# Reading a minibinder's interface with a YcfA-like protein

An arginine closes the chain of our target, a YcfA-like protein from Actinomycetota, and offers a partner both a positive charge and a long side chain to lean on. Next to it lies a helix bearing leucines and a glutamate, and beyond that, loops and strands with charges of both signs.

The target: MSPALADLPLRKVVDALKKAGFAHVRTKGSHAVFQNADGRIVVVPQHPTVKRGTLASILRQAGLTPAEFLLLLR

The starting minibinder, 94 residues long: SAEERLERKEIKSLARRFLRALARGEVAEMRPAFRIALGIARNPRYKEYLAKIGPKLLSPSPLTSRDLEFFKREVEELLREIEKEEEESGEEEQ

Predicted starting complex, target first:
Amino acid sequence: MSPALADLPLRKVVDALKKAGFAHVRTKGSHAVFQNADGRIVVVPQHPTVKRGTLASILRQAGLTPAEFLLLLR
Amino acid sequence: SAEERLERKEIKSLARRFLRALARGEVAEMRPAFRIALGIARNPRYKEYLAKIGPKLLSPSPLTSRDLEFFKREVEELLREIEKEEEESGEEEQ
Repeated sequence: MSPALADLPLRKVVDALKKAGFAHVRTKGSHAVFQNADGRIVVVPQHPTVKRGTLASILRQAGLTPAEFLLLLR
Repeated sequence: SAEERLERKEIKSLARRFLRALARGEVAEMRPAFRIALGIARNPRYKEYLAKIGPKLLSPSPLTSRDLEFFKREVEELLREIEKEEEESGEEEQ
């Protein structure tokens, strides 16, 4: 069973995305856009705290399970 | 530990995903599985396997049949190591 998601600081979410191979490519208004080498796009709202519902959406866009994300946070 | 068991489980899942994509010749699907595994692996044994395949897998040059056979062999060996670890720890999936 995968661990439950929690609200997290933006910096932790970004760090995990970078470890998964995503790079910040541009910012559009209040959203940062990340892309990996295969062209997958993840859009991240620039809030100091990323709510768990928003986090779930980010992980789905990134193709990451909660378990993978937890391990990336280490 | 619980963290080590979680890592082992997730690396196993990613290795299987990699092999499925490899069997279909889908290099674009092989690389995401590898990159996630590279990001989460802390166990030195898993890192050794990833280090062996990374340079060729992530190269912009076209992959040859020999490259694919090499990737398959290394990832299958990694799976065997993980399965052995599960047996030794009492973590059976059957």

The binder meets this surface mainly with its first two helices. We compare each mutant with the template, meaning the best design so far, and every mutation is in the binder. All structures and outcomes here are computed predictions, and none has been measured in a lab.

## The binder's helices and the target's C-terminal end

Problem: Does F70E cost us anything in binding to the target?

Solution: Yes, a great deal of predicted binding is lost. Binder Phe70, in helix 4, has no steady contact with the target, so contacts do not explain why the mutant cannot be placed with confidence. Perhaps the ring supports the binder's own fold in a way a charged glutamate cannot.

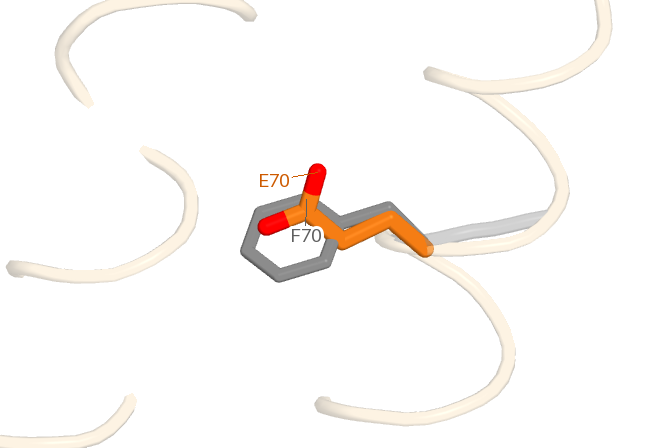
F70E overlaid on the template's pose, with the old side chain gray and the new one orange; target residues, blue in close-ups, are too distant to appear. Throughout, dashed lines are the polar contacts of just the one model drawn; the text follows the consensus of the predictions, so the two can differ.

Problem: True or false: R35Y makes the design a weaker binder.

Solution: True, it is predicted to be far weaker. Binder Arg35, in helix 2, only grazes target Lys19, Ala20 and Ala37, yet with tyrosine no reliable complex emerges. A rigid ring may fit poorly where a flexible chain can bend away.

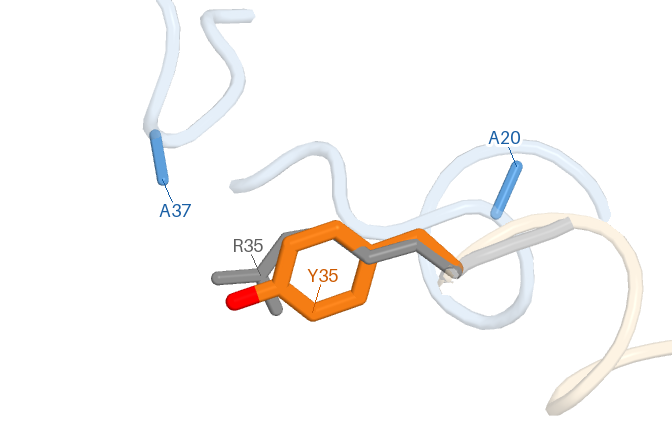
R35Y overlaid on the template's pose, beside target Ala20 and Ala37.

Problem: In what direction, if any, would E7K move binding?

Solution: Sharply downward, in the prediction. Binder Glu7, in helix 1, forms a salt bridge with target Arg74, while the mutant's position on the target is uncertain. Reversing the charge plausibly turns attraction into repulsion.

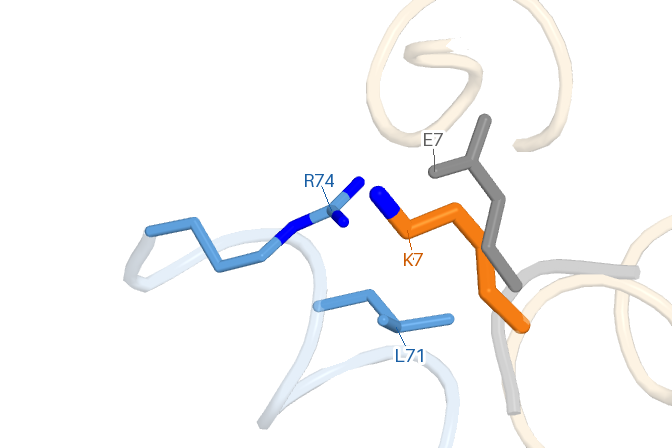
E7K overlaid on the template's pose, near target Leu71 and Arg74.

Problem: What would you expect if we applied L6E?

Solution: Expect much weaker binding. Binder Leu6, in helix 1, rests against target Leu71, and with glutamate there is no convincing docked arrangement. This particular template may be unable to spare the hydrophobic contact.

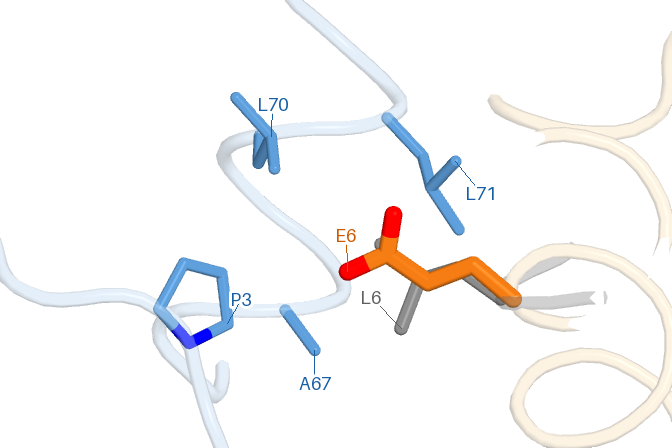
L6E overlaid on the template's pose, with target Pro3, Ala67, Leu70 and Leu71.

Problem: Is binding preserved in the mutant carrying I36L and G39Q?

Solution: No, predicted binding is greatly reduced. In helix 2, binder Ile36 lies against target Leu64 and Glu68, and binder Gly39 brushes target Lys19 and Leu72. The mutant has no trustworthy placement. Leucine's different branching could spoil the fit, or glutamine could crowd a space that glycine leaves open, but we cannot separate the two.

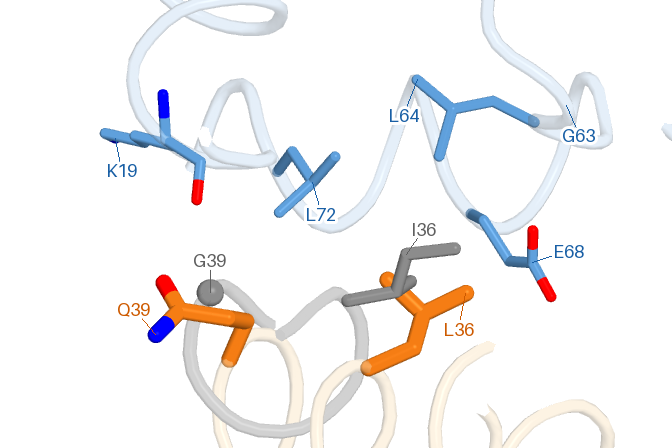
I36L and G39Q, with target Lys19, Gly63, Leu64, Glu68 and Leu72.

## Opposite target Glu68, Asp38 and Arg40

Problem: Is E10V likely to be harmful to binding?

Solution: No, it is predicted to be beneficial. Binder Glu10, in helix 1, touches target Ala67 and Leu71 but holds its negative charge close to target Glu68. Valine nestles against all three, so the gain probably comes from trading a repulsion for a compact nonpolar contact. E10V joins the template.

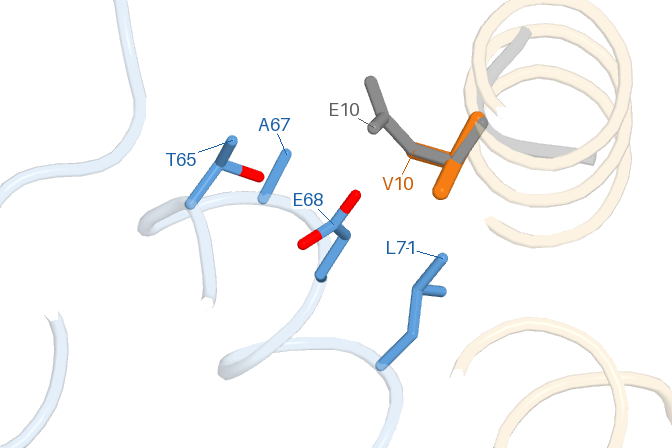
E10V among target Thr65, Ala67, Glu68 and Leu71.

Problem: Do R35M and R42Q together cost us anything?

Solution: No, the design gains predicted binding. In the current template, binder Arg35 forms a salt bridge with target Asp38, whereas methionine only skims target Lys19, Ala20 and Gly21. Asp38 instead gains contacts with binder Ala28 and Arg31, including a salt bridge to the latter.

In the loop after helix 2, binder Arg42 hydrogen-bonds to the backbone of target Arg74, bringing two positive charges together. Glutamine also touches and hydrogen-bonds to Arg74, without the charge. Either change might be responsible, and both go into the template.

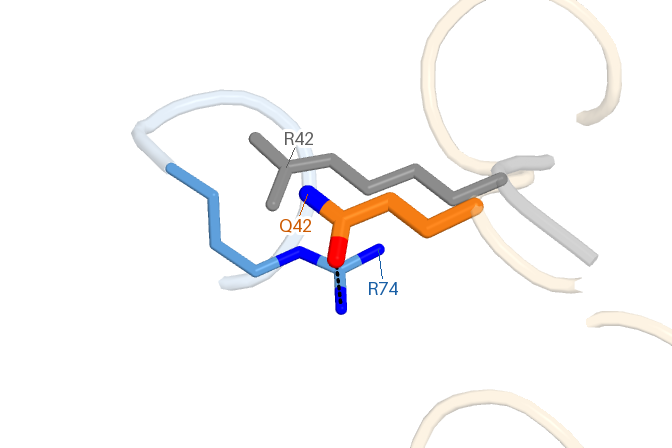
R42Q beside target Arg74.

Problem: True or false: P32L weakens binding.

Solution: False, the modelled binding becomes stronger. Binder Pro32, in helix 2, hardly reaches target Asn36 and Asp38, while leucine settles against target Phe22 and Arg40. Elsewhere, binder Leu14 meets target Glu68, binder Arg17 hydrogen-bonds to the backbone of target Gly63, and binder Glu29 forms a salt bridge with target Arg40. Binder Val10 and Arg31 give up their packing against target Ala67 and Asp38, respectively.

Proline lacks the backbone hydrogen that a helix uses for bonding, so removing it may matter as much as adding leucine. We carry P32L forward.

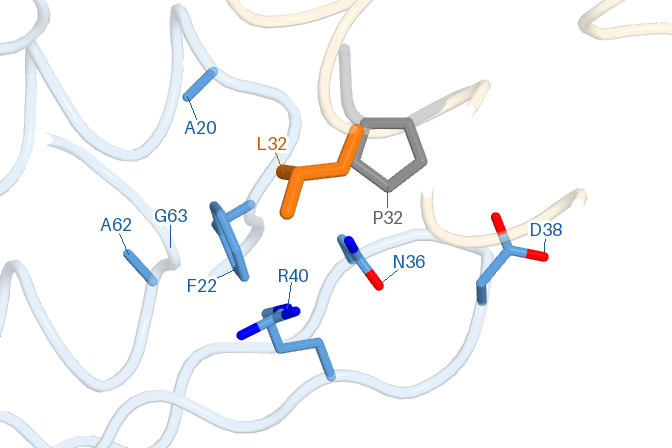
P32L, with target Phe22, Asn36, Asp38 and Arg40 among its neighbours.

## Along the target helix and around its edges

Problem: In what direction, if any, would L6Y move binding?

Solution: In neither; predicted binding stays about where it is. Tyrosine keeps binder Leu6's contact with target Leu71 and adds target Ala67, while binder Glu3 stops packing against target Arg74. The larger ring seems to bring no net benefit, and the template keeps leucine.

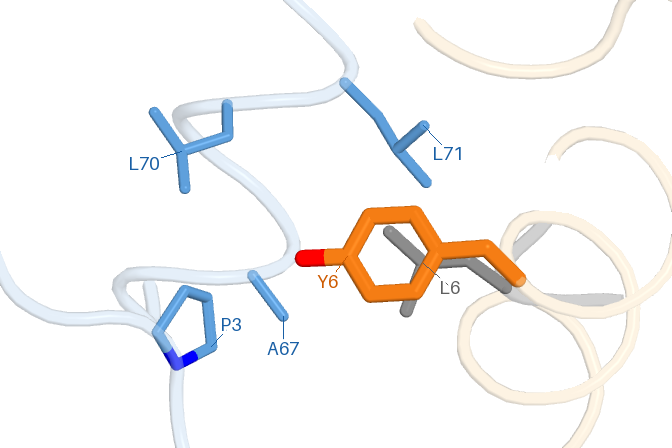
L6Y near target Pro3, Ala67, Leu70 and Leu71.

Problem: What would you expect from L14H combined with R31N?

Solution: Expect far weaker binding. Binder Leu14, in helix 1, leans on target Glu68, and binder Arg31, in helix 2, forms a salt bridge with target Asp38. The mutant yields no dependable complex. Histidine is more polar than leucine, and asparagine is short and uncharged, so either or both could be at fault.

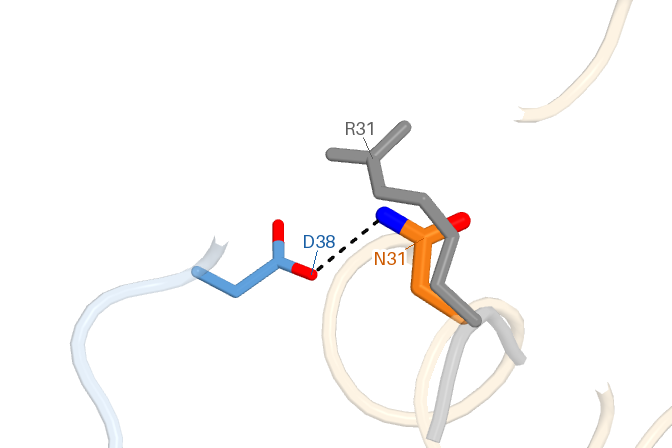
R31N opposite target Asp38.

Problem: Is binding preserved with K12R and M35R?

Solution: Yes, it is essentially preserved in the prediction. At binder position 12, in helix 1, neither lysine nor arginine steadily contacts the target. At position 35, arginine skims target Lys19, Ala20 and Gly21 just as methionine does. Methionine therefore looks dispensable here, though the template stays unchanged.

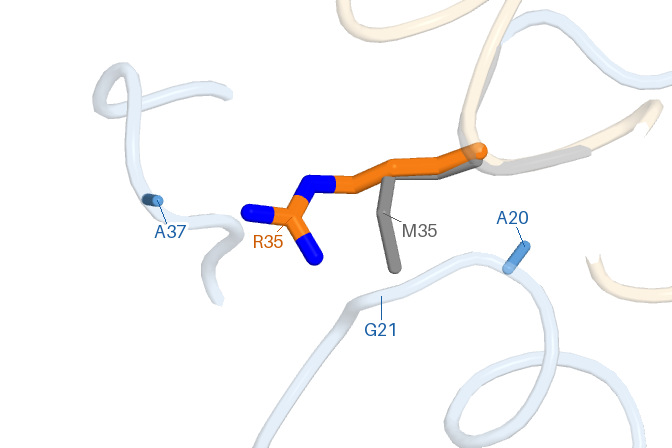
M35R beside target Ala20, Gly21 and Ala37.

Problem: Is I40M likely to be harmful?

Solution: No, it is predicted to be neutral. Binder Ile40, in helix 2, sits against target Glu68, Leu71 and Leu72 and makes a backbone hydrogen bond to target Arg74. Methionine retains all but the Glu68 contact, suggesting that a flexible hydrophobic chain can do the same job. The template keeps isoleucine.

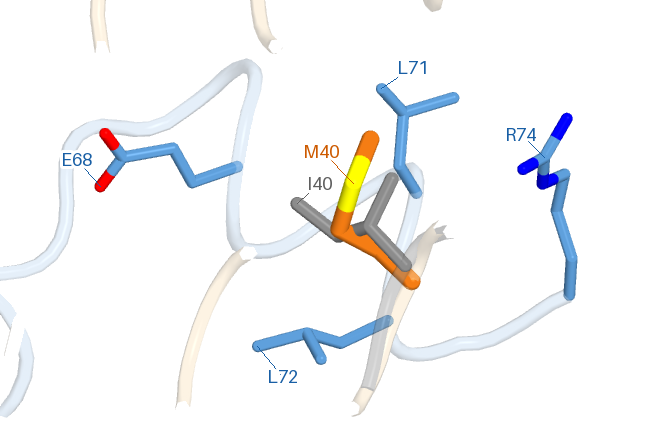
I40M with target Glu68, Leu71, Leu72 and Arg74.

Problem: Does L6E cost us anything when made on the present template?

Solution: There is no evident cost; computed binding holds. Glutamate touches target Leu71 as binder Leu6 does, presumably through the nonpolar part of its side chain. The same mutation is very damaging in the starting design, so the mutations adopted since may have made the interface less dependent on this position. We keep Leu6.

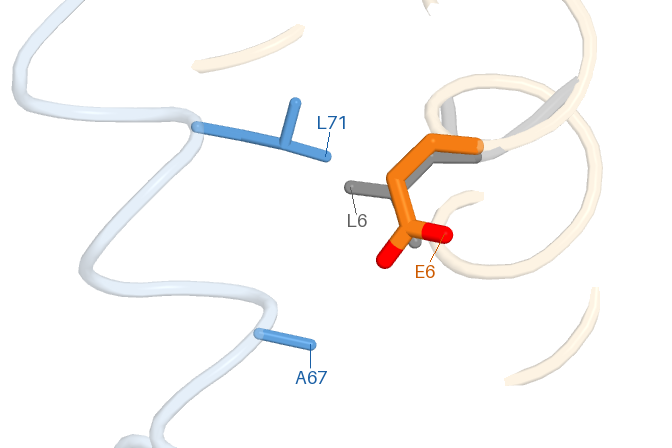
L6E beside target Ala67 and Leu71.

Problem: True or false: Q42K makes the design a weaker binder.

Solution: False; its predicted binding barely shifts. Like binder Gln42, lysine lies along target Arg74, although it brings a like charge close. A flexible side chain on a loop may be able to accommodate that, which cautions us against crediting the earlier double mutant's gain to charge removal alone. Gln42 stays.

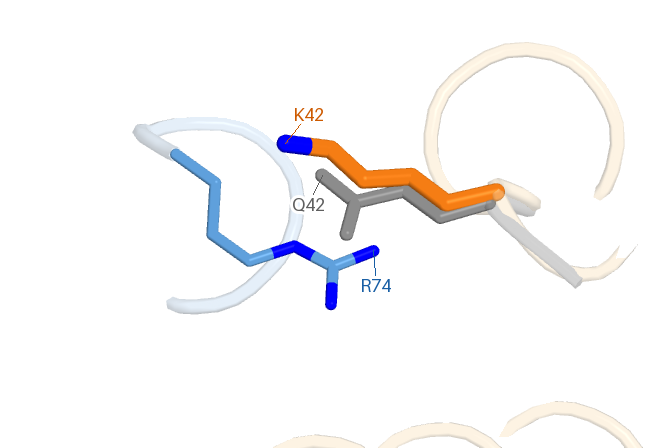
Q42K next to target Arg74.

Problem: In what direction, if any, would L14Y with I40Y move binding?

Solution: Steeply downward, by prediction. Binder Leu14 and Ile40 both contact target Glu68, with Ile40 also covering target Leu71 and Leu72, and the mutant cannot be docked with any certainty. Aromatic rings may be too bulky against this helix, but neither tyrosine is tried alone, so we cannot blame one.

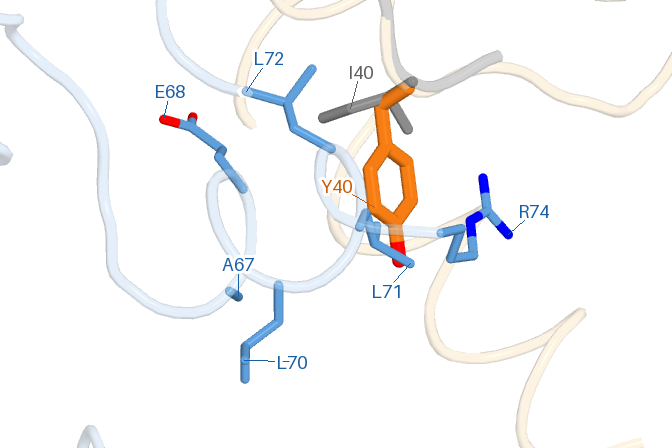
I40Y overlaid on the template's pose, with target residues including Glu68, Leu71, Leu72 and Arg74.

Problem: What would you expect if we applied L6I?

Solution: Expect roughly unchanged binding. Isoleucine meets target Leu71 just as binder Leu6 does. With tyrosine and glutamate also accepted, this position seems undemanding in the current template, which stays as it is.

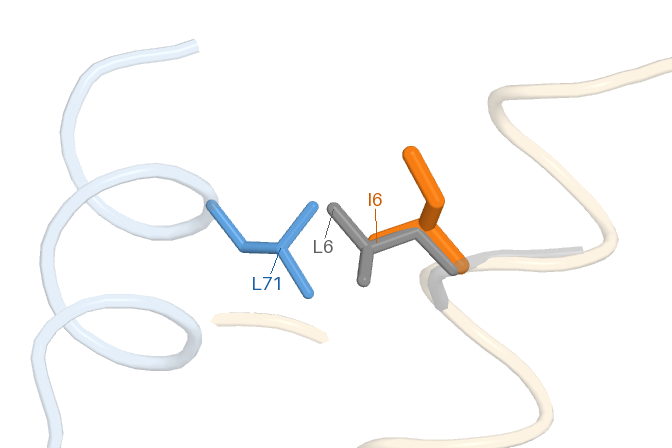
L6I beside target Leu71.

## Facing the target's strands and the Asp38 loop

Problem: Is binding preserved in the L32E mutant?

Solution: Yes, modelled binding is essentially preserved. Binder Leu32's packing against target Phe22 and Arg40 gives way to a hydrogen bond with target Asn36 and a salt bridge with Arg40. Meanwhile, binder Leu14 loses its contact with target Glu68, and binder Arg17 loses its links to target Gly63 and Glu68. The new polar contacts may offset those losses. The template retains leucine.

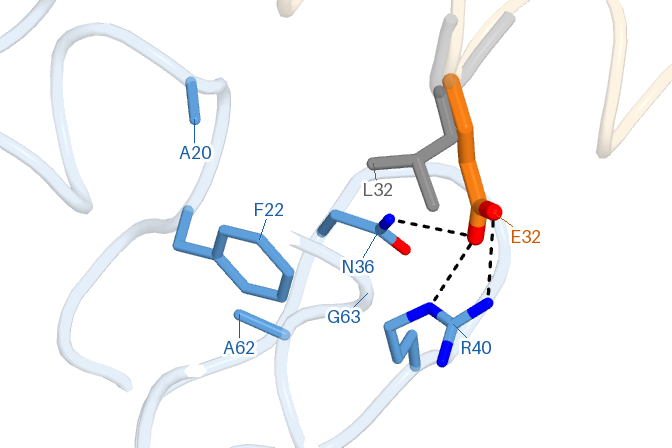
L32E, with target Phe22, Asn36 and Arg40 among the residues shown.

Problem: Is A28R likely to be harmful?

Solution: No, the prediction is neutral. Binder Ala28, in helix 2, touches target Asp38, and arginine does the same without forming a salt bridge. Binder Arg31 already pairs with that aspartate, which may leave little for another positive charge to add. We keep alanine.

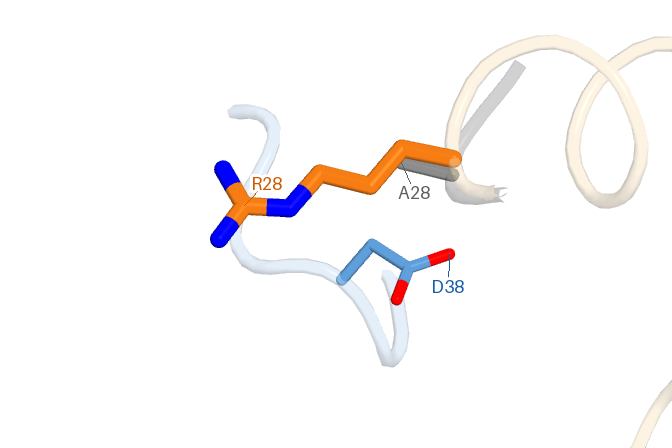
A28R beside target Asp38.

Problem: Do L32N and Q42R together cost us anything?

Solution: No, predicted binding holds about level. At binder position 32, asparagine exchanges the contacts with target Phe22 and Arg40 for a hydrogen bond to the backbone of target Ala62. At position 42, arginine still rests against target Arg74 despite the like charge. The two effects could mask each other, but the similar results for leucine, glutamate and asparagine suggest that the main requirement at 32 is the absence of proline. Neither mutation is adopted.

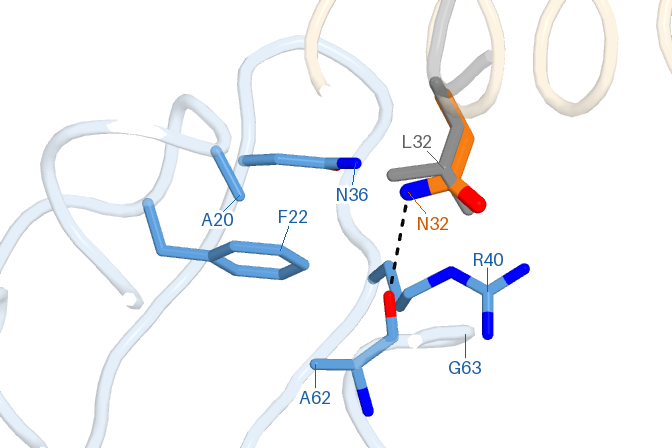
L32N, with target residues including Phe22, Arg40 and Ala62.

## The whole interface

The best design of the series carries E10V, P32L, R35M and R42Q. Its predicted binding is far better than that of the start, and its interface is modelled with confidence.

Its sequence: SAEERLERKVIKSLARRFLRALARGEVAEMRLAFMIALGIAQNPRYKEYLAKIGPKLLSPSPLTSRDLEFFKREVEELLREIEKEEEESGEEEQ

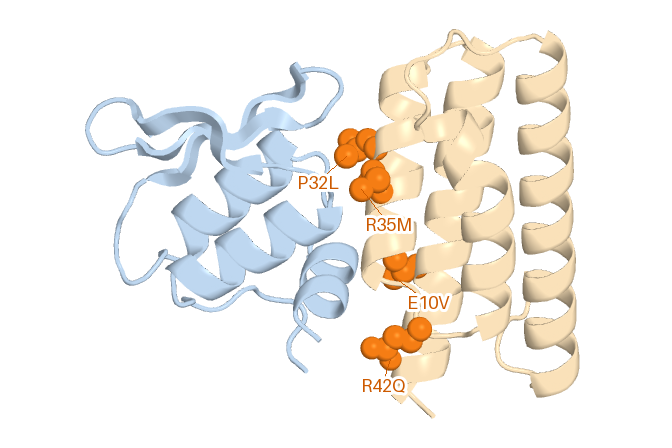
The final complex, with the target pale blue, the binder pale orange and the side chains that differ from the start as orange spheres.

So what does this target want? The predictions favor aliphatic side chains of moderate size over target Leu64, Glu68, Leu71 and Leu72. Binder Val10, Leu14, Ile36 and Ile40 supply them, and methionine also serves at 40. Around that centre the favored design sets opposite charges together: binder Glu3 and Glu7 with target Arg74, binder Arg17 with target Glu68, binder Glu29 with target Arg40, and binder Arg31 with target Asp38. Of these, only Glu7 is mutated on its own.

With the rest in place, the predictions allow variety at binder positions 6, 28, 32 and 42, and either methionine or arginine at 35. They disfavor glutamate at 10, lysine at 7, proline at 32 and, at least in the starting design, tyrosine at 35. The pairs I36L with G39Q, L14H with R31N, and L14Y with I40Y are also best avoided, although no single member can be blamed. Finally, they favor keeping binder Phe70 over a glutamate, probably because the interface depends on the fold behind it.